# Tuning a minibinder against a DUF2470 domain

The starting design is a 72-residue minibinder that lays two helices and their connecting loop across a largely β-strand surface. Its target is a DUF2470 domain-containing protein from Planctomycetota, possibly a single domain of the full protein.

Target sequence: MQEVSIDAAIEFLHGHLCGFLKFDGERVGLKFIVASDGTLVMPVMEAMLLAMETVLELPNDDDDSMHLIVTLSRQSETGTFAQWCDRWRAYHGEPEDVRWATVAIDSGRLAGWFLDDQAMMKTNALAAEESALLKQFNAKPRVLLKSLCVTNKVDCDDPIAVGVDAGGIDIRRKHDVARLSFTLPMTSAAQVRSFIEGASFPSNT

Starting binder: MKEKKLIEELKKFLLKSPNLRTLEERIEKLEKVYGKLNKKAKKKGKELLDWDDVKETFKEKWKEYKKKKKKK

Co-folded model of the target and the binder:
Amino acid sequence: MQEVSIDAAIEFLHGHLCGFLKFDGERVGLKFIVASDGTLVMPVMEAMLLAMETVLELPNDDDDSMHLIVTLSRQSETGTFAQWCDRWRAYHGEPEDVRWATVAIDSGRLAGWFLDDQAMMKTNALAAEESALLKQFNAKPRVLLKSLCVTNKVDCDDPIAVGVDAGGIDIRRKHDVARLSFTLPMTSAAQVRSFIEGASFPSNT
Amino acid sequence: MKEKKLIEELKKFLLKSPNLRTLEERIEKLEKVYGKLNKKAKKKGKELLDWDDVKETFKEKWKEYKKKKKKK
Repeated sequence: MQEVSIDAAIEFLHGHLCGFLKFDGERVGLKFIVASDGTLVMPVMEAMLLAMETVLELPNDDDDSMHLIVTLSRQSETGTFAQWCDRWRAYHGEPEDVRWATVAIDSGRLAGWFLDDQAMMKTNALAAEESALLKQFNAKPRVLLKSLCVTNKVDCDDPIAVGVDAGGIDIRRKHDVARLSFTLPMTSAAQVRSFIEGASFPSNT
Repeated sequence: MKEKKLIEELKKFLLKSPNLRTLEERIEKLEKVYGKLNKKAKKKGKELLDWDDVKETFKEKWKEYKKKKKKK
């Protein structure tokens, strides 16, 4: 029961990479990516870094939205952190202001359920293989990606995979990012490669 | 100096969370989040309400909530 609910919450998070940060009576729209250790990465305003109480609302502030109590930490676009800034650009384009932060999830709520910080900051088991897997998904003519768009009812003529984790694939569309969820989690590159290979040779077996 | 709006909203939420069963579980989660907020407050030179006061207020809210639920 709880693990199914935790998995659903993780998938909800990955399905809503745009939302609002509430801080000091202000509410500002923002976009983020999920790093391999489960922390979030986003460009921020100085006022957000200075705020005492920061809450990330995904996608909005209604009863069906996820609410995350978060702690922002300033980061410079240098060293190993630069890769996450590049990932953000691959997902969302060029940021308007260039102050970067990591975002730690302190706790969350979704549909009345309390979500523990440890459960929400889940490591991507596919991280070491992600680049190679994305290359496979993006190999033309991208038949599997197009098929997954149909199955997930995502409207996209030319999907390009930009991220993959155990729950699914993030694709870049012309103006945004969409989530293509797997039916069941795939926690190893071998599982994902078997999935790709099986789709290339559909069978009555 | 007073505990902020966020802690009060968290208390209201934790009373109702269906995936927490006992008062002890709810206090554990409240304490964990309070600890993170307190750590952040100390870095900014601010003080939160004392944990014992937050905990006792929460226990009283739990008793009131439990009385209402007995009518189900």

On the binder's first helix, L6 rests against target E53, V55 and I69, while F13 meets target R109, G112, W113 and F114. In the loop, binder N19 hydrogen-bonds to the backbone of target F114, and binder L20 leans on that same residue. The second helix presents a row of lysines: K29, K32 and K36 form salt bridges at target D116 and D117, while K40 and K44 hydrogen-bond to the target backbone around M52.

All structures here are predicted, and every shift in binding reflects a model's assessment of the interface, not a measurement. Each mutant carries changes to the current lead, the best binder so far, which at first is the starting design.

## The acidic patch and the connecting loop

K29→H/K36→N is predicted to weaken binding greatly. H29 still touches target F114 but loses the salt bridge to target D116, and N36 trades a salt bridge with target D117 for a hydrogen bond to target D106. Shorter, largely uncharged side chains probably complement this acidic patch less well.

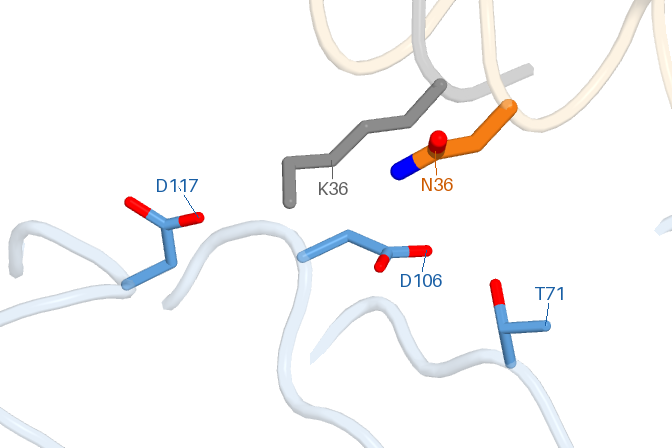
Binder K36→N near target T71, D106 and D117, with the old side chain in gray, the new one in orange and target residues in blue. Throughout, dashed lines are the polar contacts of just the one model drawn; the text goes by what most predictions agree on, which may be fewer bonds.

N19→Q/L20→R underperforms severely in silico. Neither new residue can be placed reliably, so there are no new contacts to interpret. A longer amide might disturb the hydrogen bond to target F114, and arginine brings charge where leucine offers nonpolar packing.

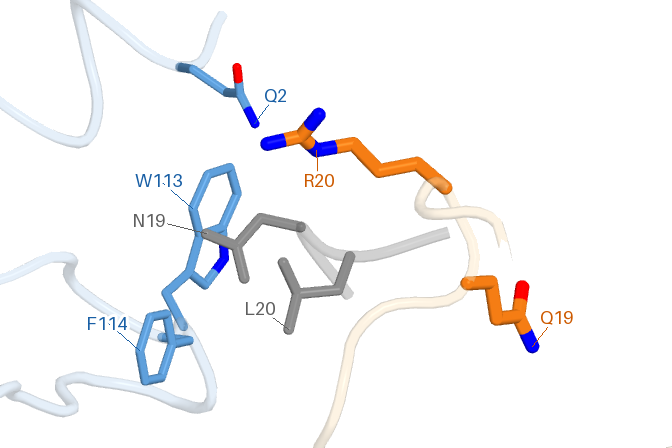
Binder N19→Q/L20→R, laid onto the earlier design's pose, beside target Q2, W113 and F114.

## Around target V70 and D106

L6→K/K40→L is predicted to be strongly deleterious. K6 gains a salt bridge to target D106 and a hydrogen bond to the backbone of target V70. However, L40 cannot make lysine's hydrogen bonds to target M52 and V70 and only grazes target T71, while binder F13 loses much of its packing. The gains apparently fail to cover these losses.

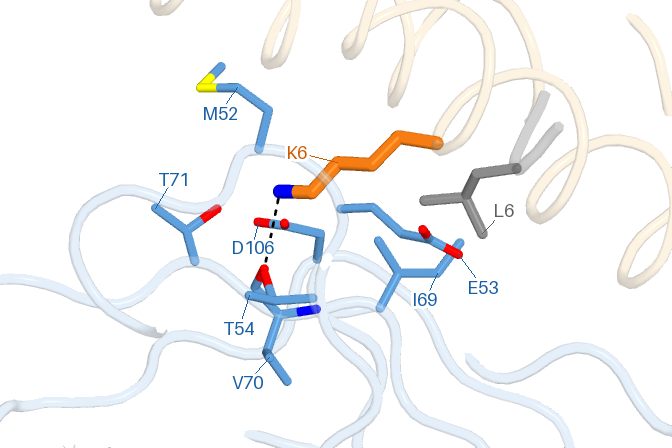
Binder L6→K among target E53, I69, V70 and D106.

With K36→N/L48→V, predicted binding diminishes sharply. N36 again hydrogen-bonds to target D106 and gives up the salt bridge to target D117, while binder position 48 has no consistent contact before or after. Both mutants containing N36 fare poorly, suggesting that lysine's charge and reach matter, though neither isolates the change.

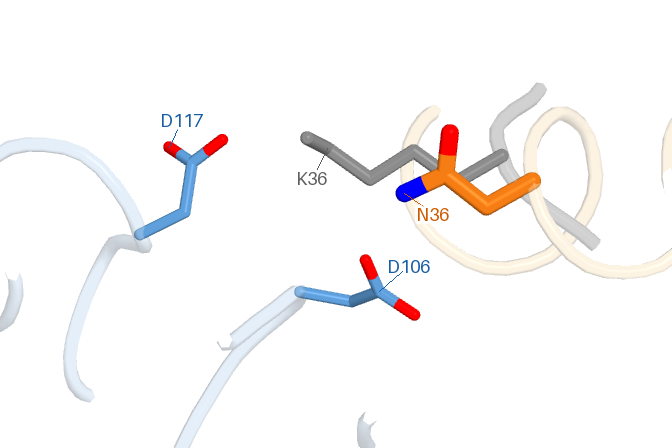
Binder K36→N beside target D106 and D117.

## Target F114 and the neighbouring strands

N19→L/L20→I is predicted to weaken binding substantially. The model cannot settle on a placement for the new residues, so any explanation is tentative. Leucine lacks asparagine's polar amide, and isoleucine branches closer to the backbone than leucine does, so either could upset the loop's fit against target W113 and F114.

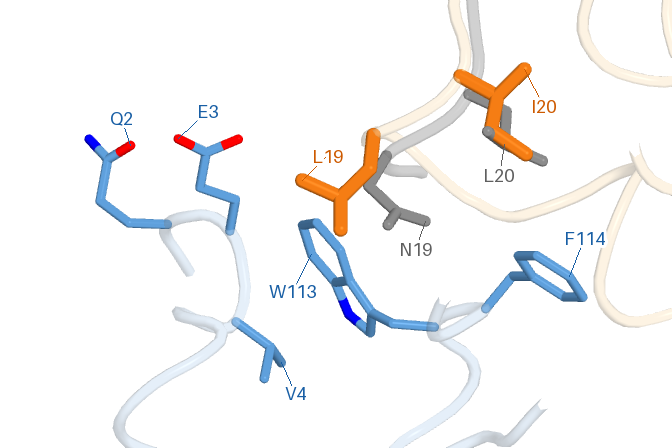
Binder N19→L/L20→I with target Q2, E3, V4, W113 and F114.

F13→M/L48→F outperforms the starting design in silico, and both changes carry forward into the current lead. Whereas F13 lies toward target W113 and F114, M13 settles on the strand residues H67, L68, I69, S107, G108 and R109 of the target. Flexible methionine may follow this surface better than a rigid ring. F48 also reaches target M52, with which L48 has no lasting contact, so either change could contribute.

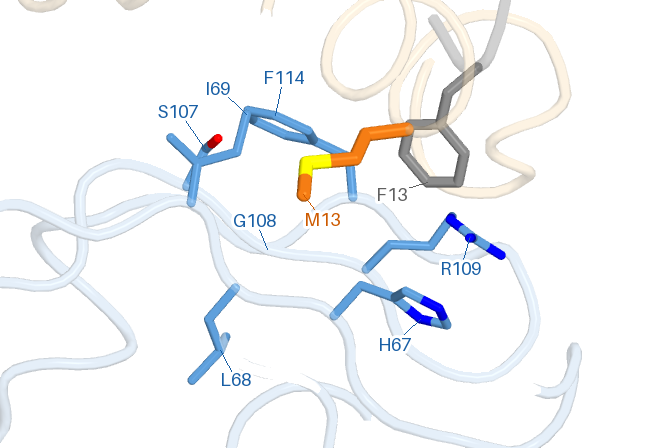
Binder F13→M among target H67, I69, S107, R109 and F114.

M13→F/E47→H underperforms the current lead in silico. The restored phenylalanine returns to its old site by target W113 and F114, and binder position 47 makes no stable contact with either side chain. Since binder F48 is retained, this points toward a benefit from M13, although an indirect effect of H47 remains possible.

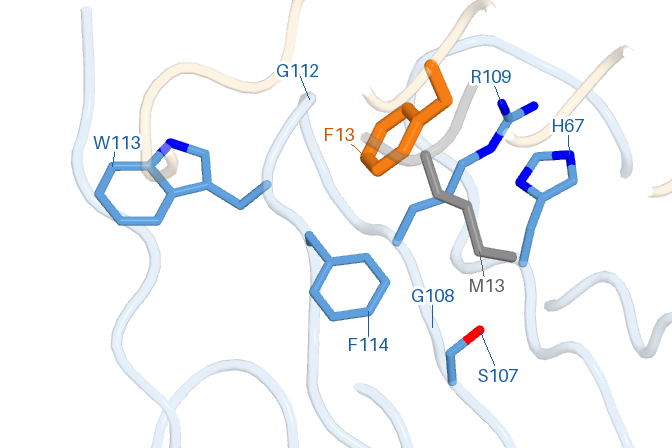
Binder M13→F near target H67, R109, W113 and F114.

## The surface from target M52 and I69 to S107

K2→Q/L6→M is predicted to diminish binding markedly. Binder position 2 moves from target D24 to target E53, and M6 keeps target E53 and I69 but loses target M52. Binder E9 and L10 also leave target I69. Losing the positive charge beside an aspartate, or reshaping position 6, may unseat the first helix.

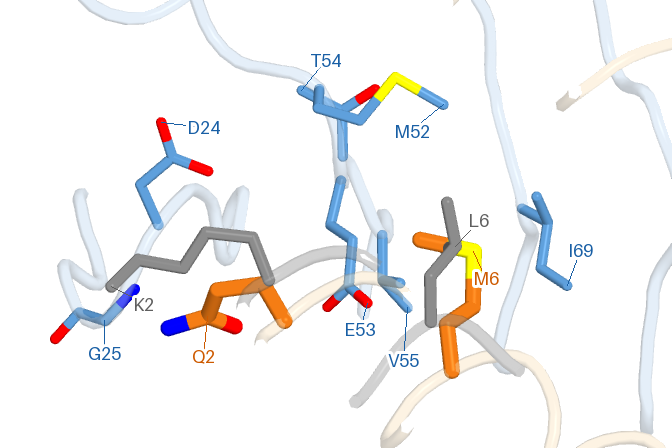
Binder K2→Q/L6→M with target D24, M52, E53 and I69.

For E9→K/K40→F, the prediction is strongly deleterious. Position 9 abandons target I69 and its salt bridge with target R109 in favor of target V55 and H67. F40 still lies against target M52 and T71, but its ring cannot replace lysine's hydrogen bonds to target T54 and the backbone of target M52 and V70. Packing alone may be insufficient there.

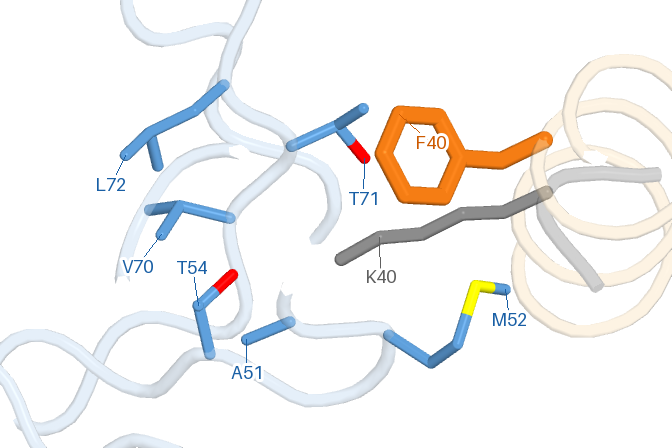
Binder K40→F beside target M52, T54, V70 and T71.

K2→A/L6→I is predicted to weaken binding. A2 no longer reaches target D24, while I6 exchanges target M52 for target V55 and gains a backbone hydrogen bond with target E53. Binder E9 and L10 again lose target I69, suggesting that the helix sits less favorably even though position 6 stays hydrophobic.

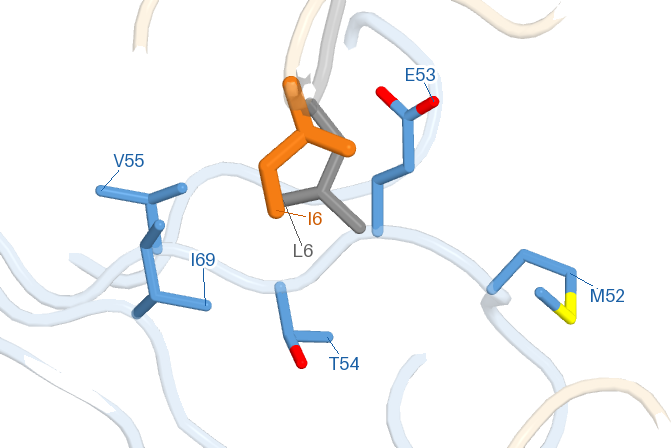
Binder L6→I among target M52, E53, V55 and I69.

In silico, K2→H/V33→L underperforms by a wide margin. H2 loses target D24, while the larger L33 keeps target S107 and adds target F114. Elsewhere, binder L6 leaves target M52 and binder E9 leaves target I69. The missing lysine or the extra bulk could be disturbing the first helix.

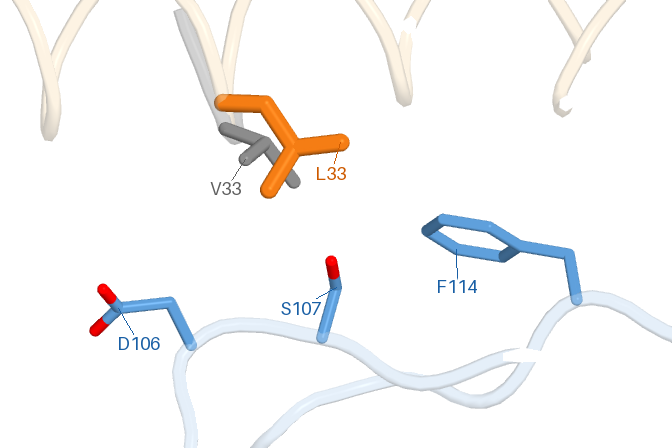
Binder V33→L near target D106, S107 and F114.

K44→L/F48→S is predicted to be roughly neutral, and the current lead stays. L44 gives up hydrogen bonds to the backbone of target L49 and A51 but nestles against target L50 and M52, while S48 loses target M52. The new hydrophobic contact may offset the losses, and F48 appears dispensable in this combination.

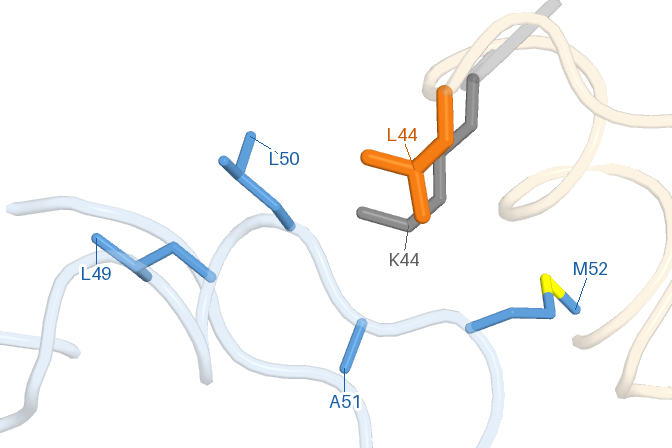
Binder K44→L beside target L49, L50, A51 and M52.

L6→Q/K16→E is predicted to weaken binding greatly. Q6 retains only target E53, losing target M52 and I69, whereas position 16 merely brushes target G112 before and after. A polar amide is probably a poor partner for those nonpolar side chains, though the charge reversal may also count.

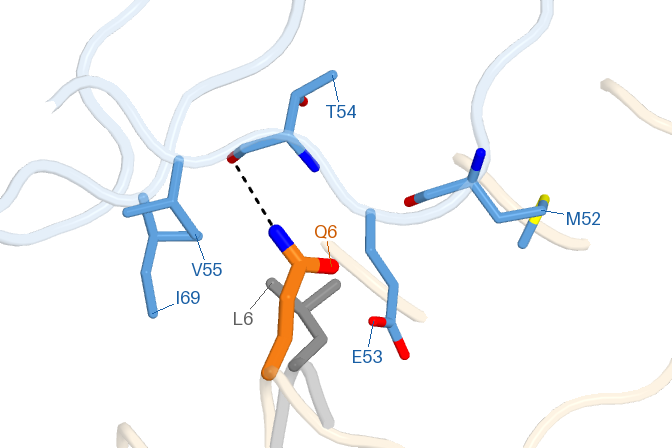
Binder L6→Q with target M52, E53 and I69.

## Target R109 and the backbone around M52

K12→Y/L14→I underperforms heavily in silico. Y12 removes a positive charge near target R109 but also loses contact with it, while I14 still touches target F114. The binder shifts its pose, and its K2, L6 and E9 part from target D24, M52 and I69, respectively. The contacts do not reveal which change drives this movement.

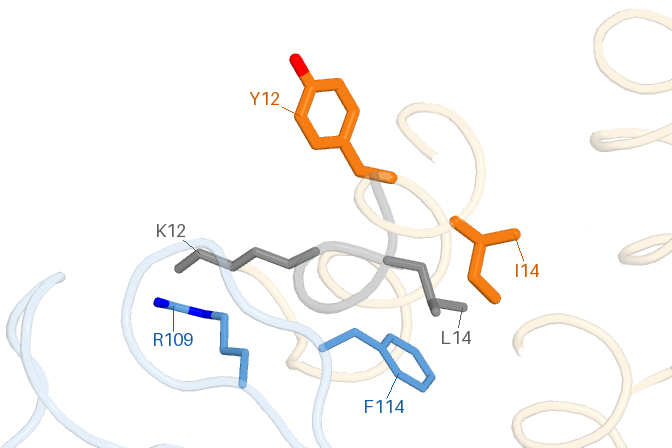
Binder K12→Y/L14→I near target R109 and F114.

K40→E/K44→R is predicted to be deleterious. R44 preserves lysine's hydrogen bonds to the backbone of target L49 and A51, but E40 loses its hydrogen bonds and touches only target T71. Position 40 is the likelier cause, since a carboxylate cannot donate hydrogen bonds to backbone carbonyls.

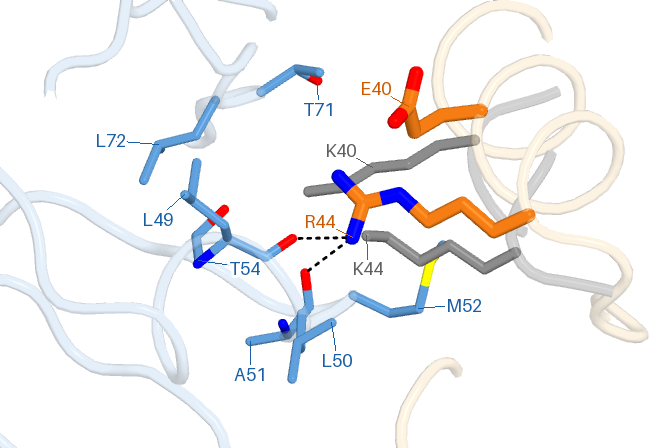
Binder K40→E/K44→R among target L49, A51, M52, T54 and T71.

E9→T/S17→A is predicted to boost binding, and both changes join the current lead. T9 stays against target I69 without the salt bridge to target R109, so that bridge appears unnecessary. A17 keeps serine's contact with target F114, and binder K12 no longer sits beside the like charge of target R109. Less polar surfaces against the hydrophobic residues, or reduced repulsion, could explain the gain, but neither change is tested alone.

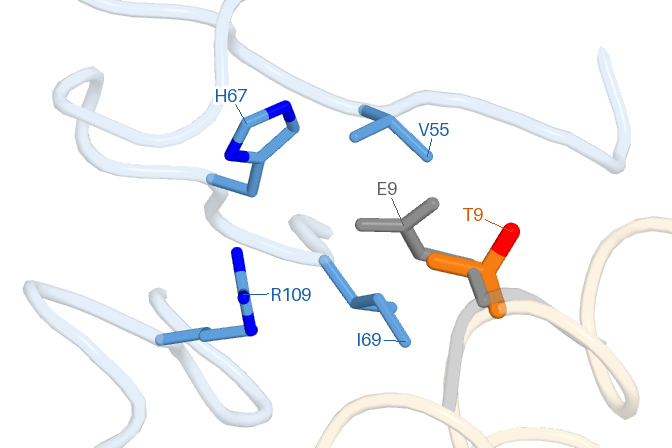
Binder E9→T beside target V55, H67, I69 and R109.

## The interface as a whole

The best design overall carries E9→T/F13→M/S17→A/L48→F. It far outperforms the starting design in silico, and its interface is predicted with confidence.

Final binder: MKEKKLIETLKKMLLKAPNLRTLEERIEKLEKVYGKLNKKAKKKGKEFLDWDDVKETFKEKWKEYKKKKKKK

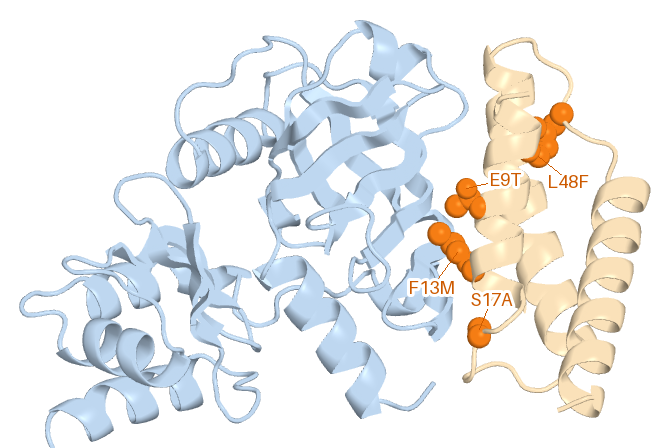
The final complex, with the target in pale blue, the binder in pale orange and the side chains that differ from the start as orange spheres.

The predictions favor a first helix that fits closely over target I69 and the adjacent strands: leucine at binder position 6, a small uncharged threonine at 9 and flexible methionine at 13. Around target F114, they favor binder L14 and A17 with the N19 and L20 loop intact. Because every mutant pairs two changes, these individual preferences remain inferences.

Around that packing, the predictions favor lysines: binder K29, K32 and K36 facing target D116 and D117, binder K2 beside target D24, and binder K40 donating hydrogen bonds to the target backbone at M52 and V70. Binder positions 44 and 48 seem more forgiving, since leucine with serine does about as well as lysine with phenylalanine.

The computed outcomes argue against polar or differently shaped residues at binder position 6, a ring at 13, extra bulk at 33, a shorter neutral residue at 36, a side chain at 40 that cannot donate hydrogen bonds, and replacing the loop pair at 19 and 20.